The target is Bacillus subtilis YflH, an uncharacterized protein: MNRDQEKIQIENEMNAMHGTIKEDILKDFEEFKGYLKKQVNRGKKLGLDDGKLVKSAAILGDYLAKHEEPQNGEEMLLQELWSVADEDEKEHLAQLLVKLVDKQ

The starting antibody Fv, with VH and VL each numbered sequentially: VH: QVQLVQSGAEVKKPGSSVKVSCKASGYTFPINVISWVRQAPGQGLEYLGYIILHYGTTNYNDKFKGRVTITADKSTSTAYMELSSLRSEDTAVYYCARLTDSDSEESPGVWGQGTMVTVSS VL: DVVMTQSPLSLPVTLGQPASISCRSSQSLLDSNGDTDLYWFQQRPGQSPRRLIYKVSNRDSGVPDRFSGSGSGTDFTLKISRVEAEDVGVYYCMQLLNKTFTFGQGTKLEIK

Backbone model:
């Protein structure tokens, strides 16, 4: 498989995943926080340190910002902040979100 | 939607090494974990270790005393398990299995087809 | 390490009759999400393992409703209400409380 075919395959796989994630977790902000909390706990169980948890949350944030429409005011605010953030600011915002759900 | 395809059967001499590949298709955000489990003929399932594909973070079963090395190639979504200093009791089917997707659960829900490794003189 | 102990290890069953497999863990399997990390797998002859039950009692997609899981704390049970010929195989419980998986010894179900 050449490089162009591999790129198209990866994009198709990500798009399929997008549909699966989208419908349940974005309905309201409490569902989104619940999803994120589960992913944080999963990562801790698997041995991810805080830095990797934050990076995973930032990757998820980039994915959601590119592929999902916000469905409430809280998600709209987060999307707007994400759109103006540089990479360091994205990591700090992701860190705050991880800390937020970790206190629940 | 996620599928795991493993490399083919191997016949090895004692003292050598074997490296089994596991290519994952489909994708699970944010954490993709491939675990390795073996089964000697007529025996139960035995955990070897796992790798988190994106980070290369590994965890190993201490019983193998460093003989197992698990690696990944992120660009091809492929995990590798290498077992060194092979002995006849390492003869087994080696499975890769994918932990959880985002919507259901945190255990091996998708398994590869298995790779038979035979260690004999 | 969490030890998983299954009984019986061999289970001959008459076709159409119920079957019950016990699994005991050496410690509680409750995780930080409030879930109990106990799982059941089926391995038919010549096949890869297949997840049947996740988190004690939830059937995986495509698993017939004659399979059910129950239990709490350290004691868990897999039940098959009416055994069919296709149920022949080995059944494993497994825990994933921390980074290391532990399987029970397996229970071989056969039609007698």
């Amino acid at each position: 498989m050449n490089r162009d075919q591999e790129k198209i395959q990866i994009e198709n796989e990500m798009n399929a995943m997008h549909g699966t994630i989208k419908e349940d977790i974005l309905k309201d902000f409490e569902e989104f926080k619940g999803y994120l909390k589960k992913q944080v706990n999963r990562g801790k169980k698997l041995g991810l340190d805080d830095g990797k948890l934050v990076k995973s949350a930032a990757i998820l944030g980039d994915y959601l910002a590119k592929h999902e429409e916000p469905q409430n005011g809280e998600e709209m605010l987060l999307q707007e902040l994400w759109s103006v953030a540089d990479e360091d600011e994205k990591e700090h915002l992701a860190q705050l979100l991880v800390k937020l759900v970790d206190k629940q | 939607q996620v599928q795991l395809v493993q490399s083919g059967a191997e016949v090895k001499k004692p003292g050598s090494s074997v490296k089994v590949s596991c290519k994952a298709s489909g994708y699970t955000f944010p954490i993709n974990v491939i675990s390795w489990v073996r089964q000697a003929p007529g025996q139960g399932l035995e955990y070897l270790g796992y790798i988190i594909l994106h980070y290369g973070t590994t965890n190993y079963n201490d019983k193998f005393k460093g003989r197992v090395t698990i690696t990944a190639d992120k660009s091809t979504s492929t995990a590798y398990m290498e077992l060194s200093s092979l002995r006849s009791e390492d003869t087994a089917v080696y499975y890769c299995a994918r932990l959880t997707d985002s919507d259901s659960e945190e255990s091996p829900g998708v398994w590869g087809q298995g790779t038979m490794v035979t260690v004999s003189s | 390490d969490v030890v998983m102990t299954q009984s019986p290890l061999s289970l001959p069953v008459t076709l159409g009759q119920p079957a019950s497999i016990s699994c005991r863990s050496s410690q509680s399997l409750l995780d930080s999400n409030g879930d109990t990390d106990l799982y059941w797998f089926q391995q038919r002859p010549g096949q890869s393992p297949r997840r049947l039950i996740y988190k004690v009692s939830n059937r995986d997609s495509g698993v017939p409703d004659r399979f059910s899981g129950s239990g709490s704390g350290t004691d868990f049970t897999l039940k098959i209400s009416r055994v069919e010929a296709e149920d022949v195989g080995v059944y494993y419980c497994m825990q994933l409380l921390n980074k290391t998986f532990t399987f029970g010894q397996g229970t071989k179900l056969e039609i007698k």

Every structure, gain, loss and neutral effect described here is computed rather than measured.

## Step 1

Q: VH Y55 lies against target L48, K52 and K55 and hydrogen-bonds to K52 and S56, while VH T100 hydrogen-bonds to target R42. What do VH Y55N and T100D do?

A: The design ranks far worse, and the antibody cannot be placed reliably. Losing the aromatic ring may remove important packing, but neither substitution is tested alone.

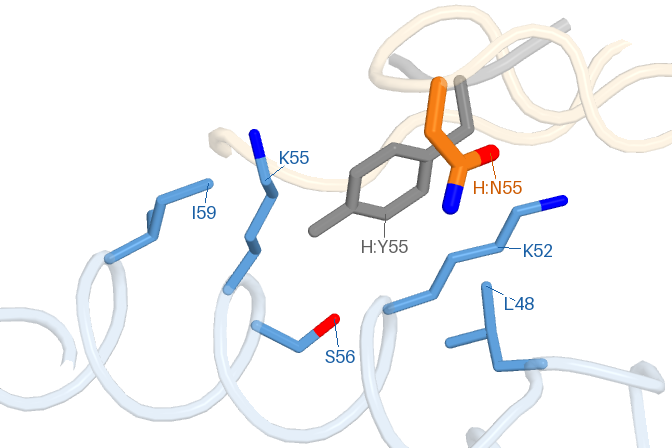
VH Y55N, with the old side chain gray, the new one orange, and target L48, K52, K55, S56 and I59 blue. These views use one predicted model apiece and draw its polar contacts as dashes; only those that persist from model to model count as bonds in the text.

## Step 2

Q: VH T28 has no stable contact, L99 grazes target R42 and L46, VH T100 bonds to target R42, and VH D103 brushes target T20. How do VH T28I, L99P, T100G and D103P fare?

A: They bring a large predicted loss, with no dependable pose. Two prolines and a glycine may distort CDR-H3.

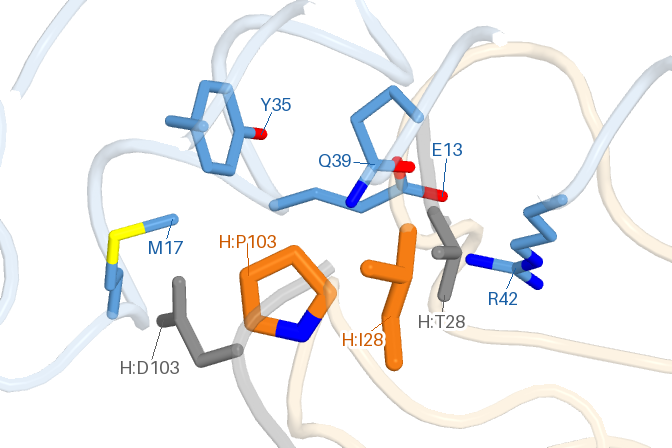
VH D103P and T28I with target E13, M17, Y35, Q39 and R42, the old binder overlaid on the new pose.

## Step 3

Q: VH Y27 touches target E13, VH I31 meets target R42 and L48, VH T100 bonds to target R42, and VL N33 meets target K38 and N41. What follows from VH Y27R, I31E and T100Y with VL N33Q?

A: The modelled interface deteriorates. In a shifted pose, VH R27 hydrogen-bonds to target Y63, VH E31 to target S56, and VL Q33 to target N41, while VH Y100 rests on target R42 and L46. However, VH F29 leaves target M14, I59 and Y63, so the polar contacts may not repay the lost hydrophobic packing.

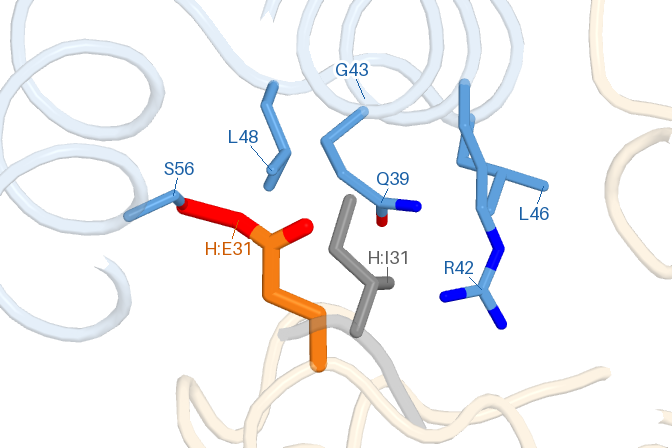
VH I31E with target Q39, R42, L46, L48 and S56.

## Step 4

Q: VH E106 leans on target R42 and forms a salt bridge with K45. What happens with VH E106K alone?

A: Predicted binding is reduced, and the starting design remains the best design so far. The pose is uncertain, but lysine probably suits this positively charged patch less well than an acid.

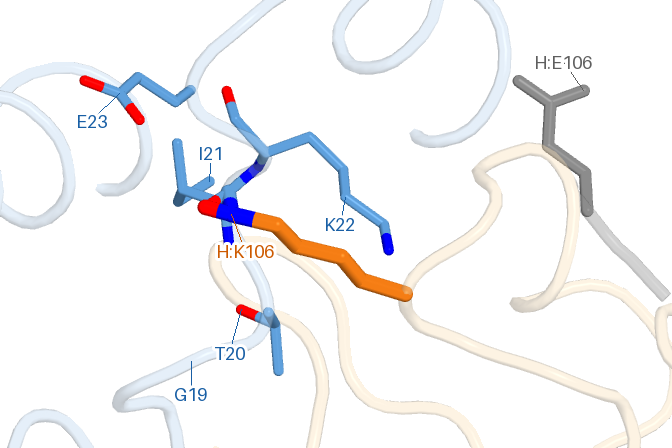
VH E106K with target G19 through E23, the old binder overlaid on the new pose.

## Step 5

Q: VH Y55 combines ring packing with hydrogen bonds to target K52 and S56, and VL L96 only grazes target K45. What do VH Y55F and VL L96F do?

A: The pair ranks better and is carried forward. VH F55 keeps the packing against target L48, K52 and K55, while VL F96 covers target K45 and L46 and bonds to K45 through its own backbone. The pose shifts, costing VL D31 its salt bridge to target K45. Both rings plausibly suit the leucines and the nonpolar stems of the lysines.

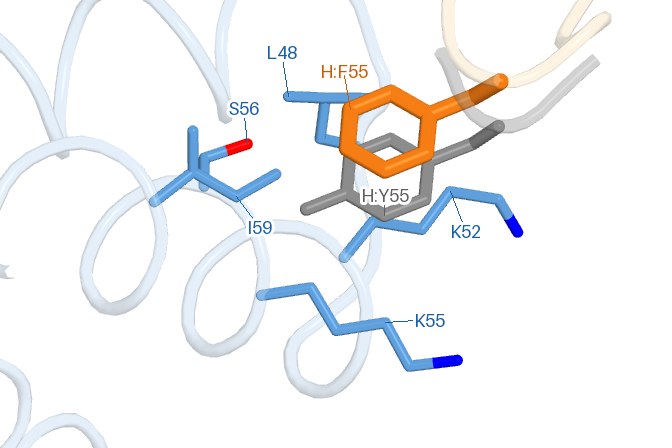
VH Y55F with target L48, K52, K55, S56 and I59.

## Step 6

Q: VH V33 touches target L46, VH E106 pairs with target R42 and K45, VH P108 has no stable contact, and VL N98 skims target K44 and K45. How do VH V33S, E106D and P108K with VL N98Q fare?

A: The modelled interface improves, and all four are kept. In a shifted pose, VH D106 bonds to the backbone of target K22, despite the like charge of nearby E23, and VL Q98 bonds to the backbone of target K44. VH S33 scarcely reaches target L46, and VH K108 has no lasting partner. The new bonds may help, as may added packing by VH F29, I31 and I52, but no single substitution can be credited.

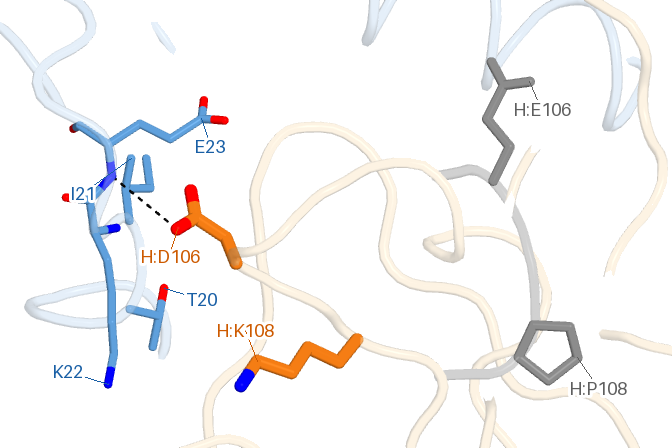
VH E106D and P108K with target T20 through E23, the old binder overlaid on the new pose.

## Step 7

Q: VH F55 rests on target L48, K52 and K55, VH D106 bonds to target K22, VL K99 shares a backbone hydrogen bond with target K45, and VL F101 has no stable contact. What about VH F55Y and D106E with VL K99R and F101Y?

A: This set is predicted to diminish binding. VH Y55 bonds to target K52 and S56 but leaves K55, and VH E106 moves to target G19. VL R99 keeps the backbone bond and VL Y101 stays unengaged, so the VH substitutions seem the likelier cause.

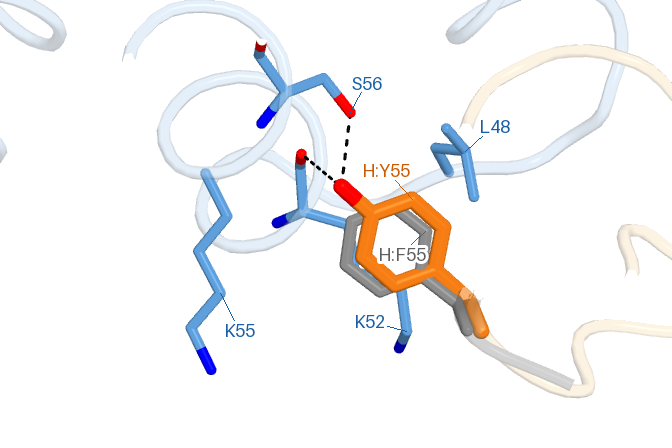
VH F55Y with target L48, K52, K55 and S56.

## Step 8

Q: With VH F55 against target L48, K52 and K55, what does VH F55Y do alone?

A: It ranks worse. Tyrosine again bonds to target K52 and S56 and leaves K55, while VH H54 loses its bond to target E13. The hydroxyl's new bonds may not offset the cost of shedding water and rearranging the packing.

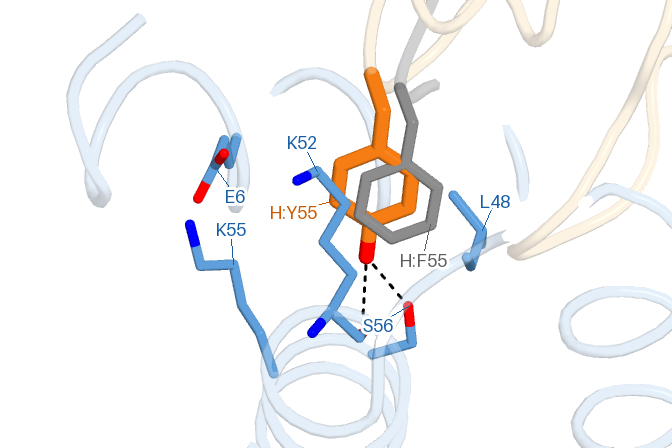
VH F55Y with target E6, L48, K52, K55 and S56.

## Step 9

Q: VH T28 brushes target T20, VH T100 touches target L46, VL F96 covers target K45 and L46, and VL Q98 bonds to target K44. What comes of VH T28N and T100G with VL F96Y and Q98I?

A: Predicted binding is essentially unchanged, and the set is not kept. The pose shifts, VL Y96 and I98 both lie against target K45, and VH N28 and G100 make only glancing contacts. New packing by VH P30 may balance losses elsewhere.

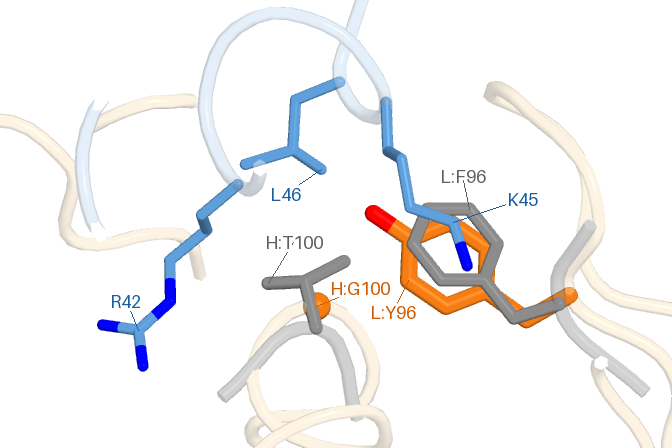
VL F96Y and VH T100G with target R42, K45 and L46.

## Step 10

Q: VH D106 bonds to target K22 near E23, and VH S107 grazes target R42. What do VH D106E and S107P change?

A: The design ranks about the same and is set aside. VH E106 only skims target K22, and VH P107 has no stable contact, suggesting that the K22 bond is replaceable.

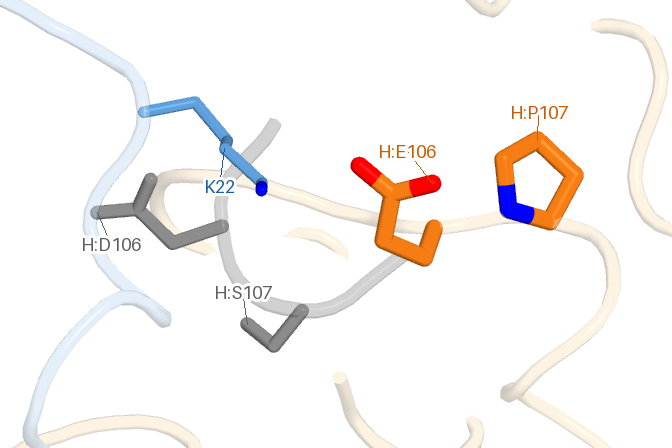
VH D106E and S107P with target K22, the old binder overlaid on the new pose.

## Step 11

Q: VH H54 bonds to target E13 and touches I59, while VL D37 forms a salt bridge with target K45. How do VH H54E and VL D37E fare?

A: There is no clear predicted gain or loss, and neither is kept. VH E54 disengages, while VL E37 preserves the salt bridge. The histidine appears dispensable, and either acid seems to serve at VL 37.

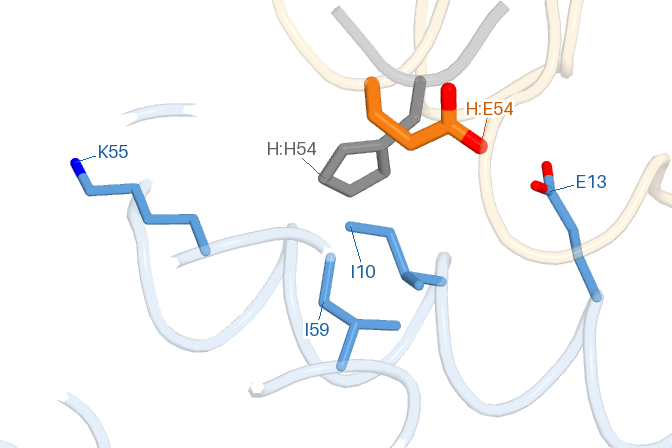
VH H54E with target I10, E13, K55 and I59.

## Step 12

Q: VL Q98 hydrogen-bonds to the backbone of target K44. What does VL Q98Y do?

A: It gives a slight predicted gain and becomes the best design so far. The ring settles against target K45, VL F96 regains its backbone bond to that lysine, and VL D31 replaces VL N33 in bonding to target N41. Enclosing the lysine more closely may account for the small benefit.

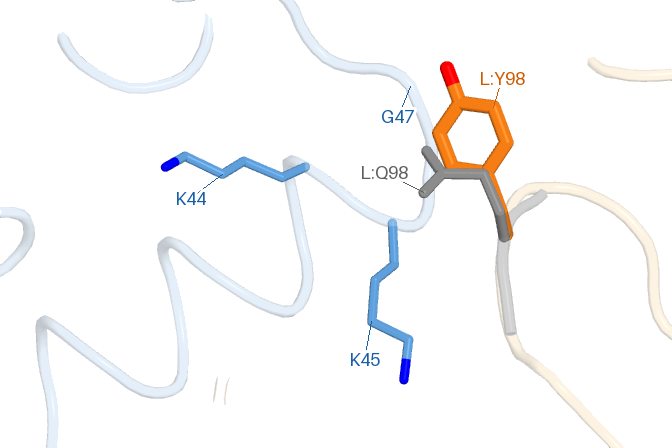
VL Q98Y with target K44, K45 and G47.

## Step 13

Q: VL Y98 rests on target K45. What happens when VL Y98N restores the starting residue?

A: Predicted binding is about unchanged, so tyrosine stays. Asparagine makes no lasting contact, which suggests that the ring's packing contributes little. The contacts do not explain why tyrosine edges out glutamine but not asparagine.

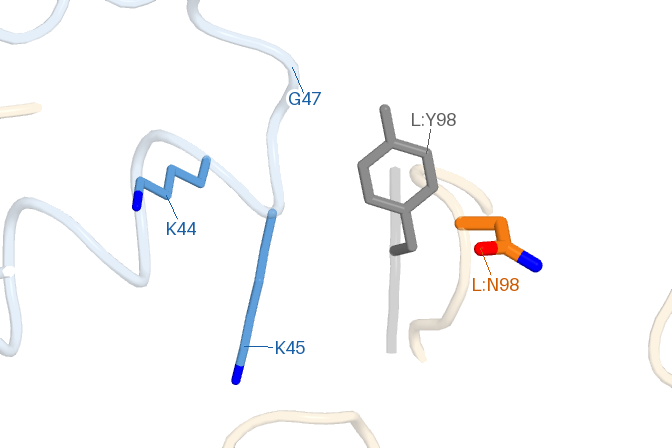
VL Y98N with target K44, K45 and G47.

## Step 14

Q: VH Y27 touches target E13 and A16 and bonds through its backbone to T20, while VH S102 has no stable partner. What follows from VH Y27F and S102E?

A: The modelled interface holds level, and the pair is not adopted. VH F27 retains only target A16, and VH E102 reaches target K38, so small losses and gains may cancel.

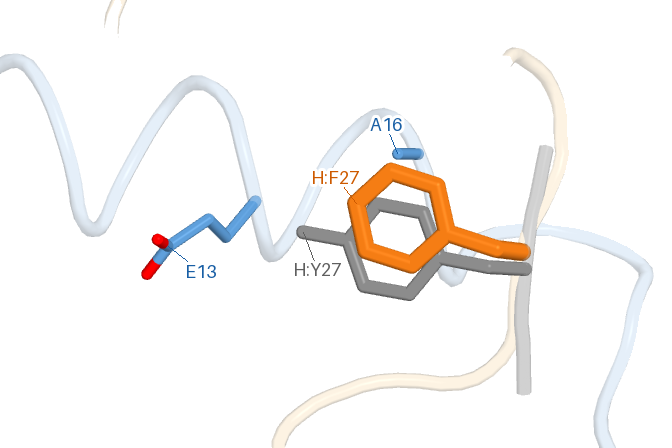
VH Y27F with target E13 and A16.

## Step 15

Q: VL D37 forms a salt bridge with target K45, and VL K99 bonds backbone to backbone with that lysine and touches target G47. What do VL D37S and K99G do?

A: Predicted binding is greatly reduced, and no reliable pose emerges. Serine removes a countercharge and glycine may loosen CDR-L3, so either or both could be responsible.

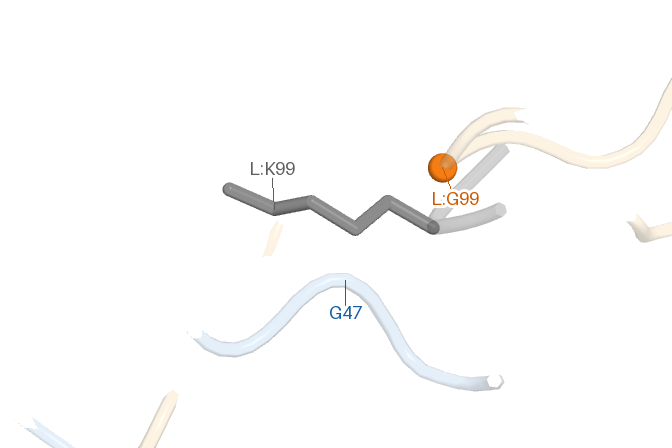
VL K99G with target G47, the old binder overlaid on the new pose.

## What the predictions favor

The best design overall comes from step 12 and carries VH V33S, Y55F, E106D and P108K with VL L96F and N98Y. It ranks far better than the start, with moderate confidence in its predicted interface.

Its sequence: VH: QVQLVQSGAEVKKPGSSVKVSCKASGYTFPINSISWVRQAPGQGLEYLGYIILHFGTTNYNDKFKGRVTITADKSTSTAYMELSSLRSEDTAVYYCARLTDSDSEDSKGVWGQGTMVTVSS VL: DVVMTQSPLSLPVTLGQPASISCRSSQSLLDSNGDTDLYWFQQRPGQSPRRLIYKVSNRDSGVPDRFSGSGSGTDFTLKISRVEAEDVGVYYCMQFLYKTFTFGQGTKLEIK

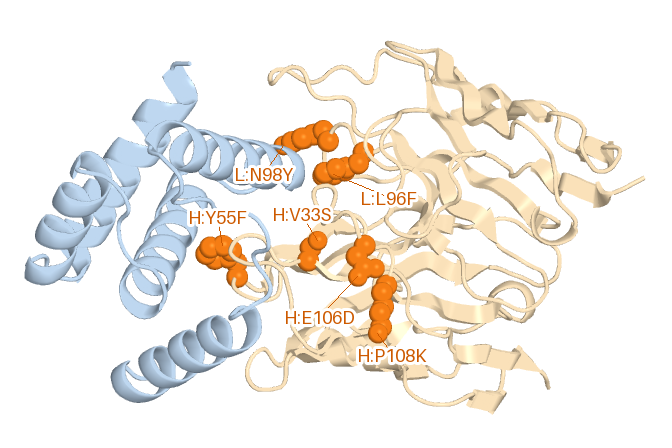
The final complex, with the target pale blue, the binder pale orange and the side chains that differ from the start as orange spheres.

The predictions favor surrounding target K45 with acids at VL 31 and 37, an aromatic ring at VL 96 and a backbone bond from VL 99. Tyrosine at VL 98 adds little. They also favor nonpolar packing over target L46 and L48, supplied by VH I31, Y50, I52 and F55, with VH F29 against target M17 and I59. The clearest preference is for phenylalanine over tyrosine at VH 55, despite the hydrogen bonds tyrosine offers.

At VH 106, either acid appears acceptable, while lysine is disfavored. Other things to avoid are seen only in combination: a small polar residue at VH 55 with an acid at VH 100, several prolines and glycine in CDR-H3, and removal of the VL 37 acid alongside glycine at VL 99.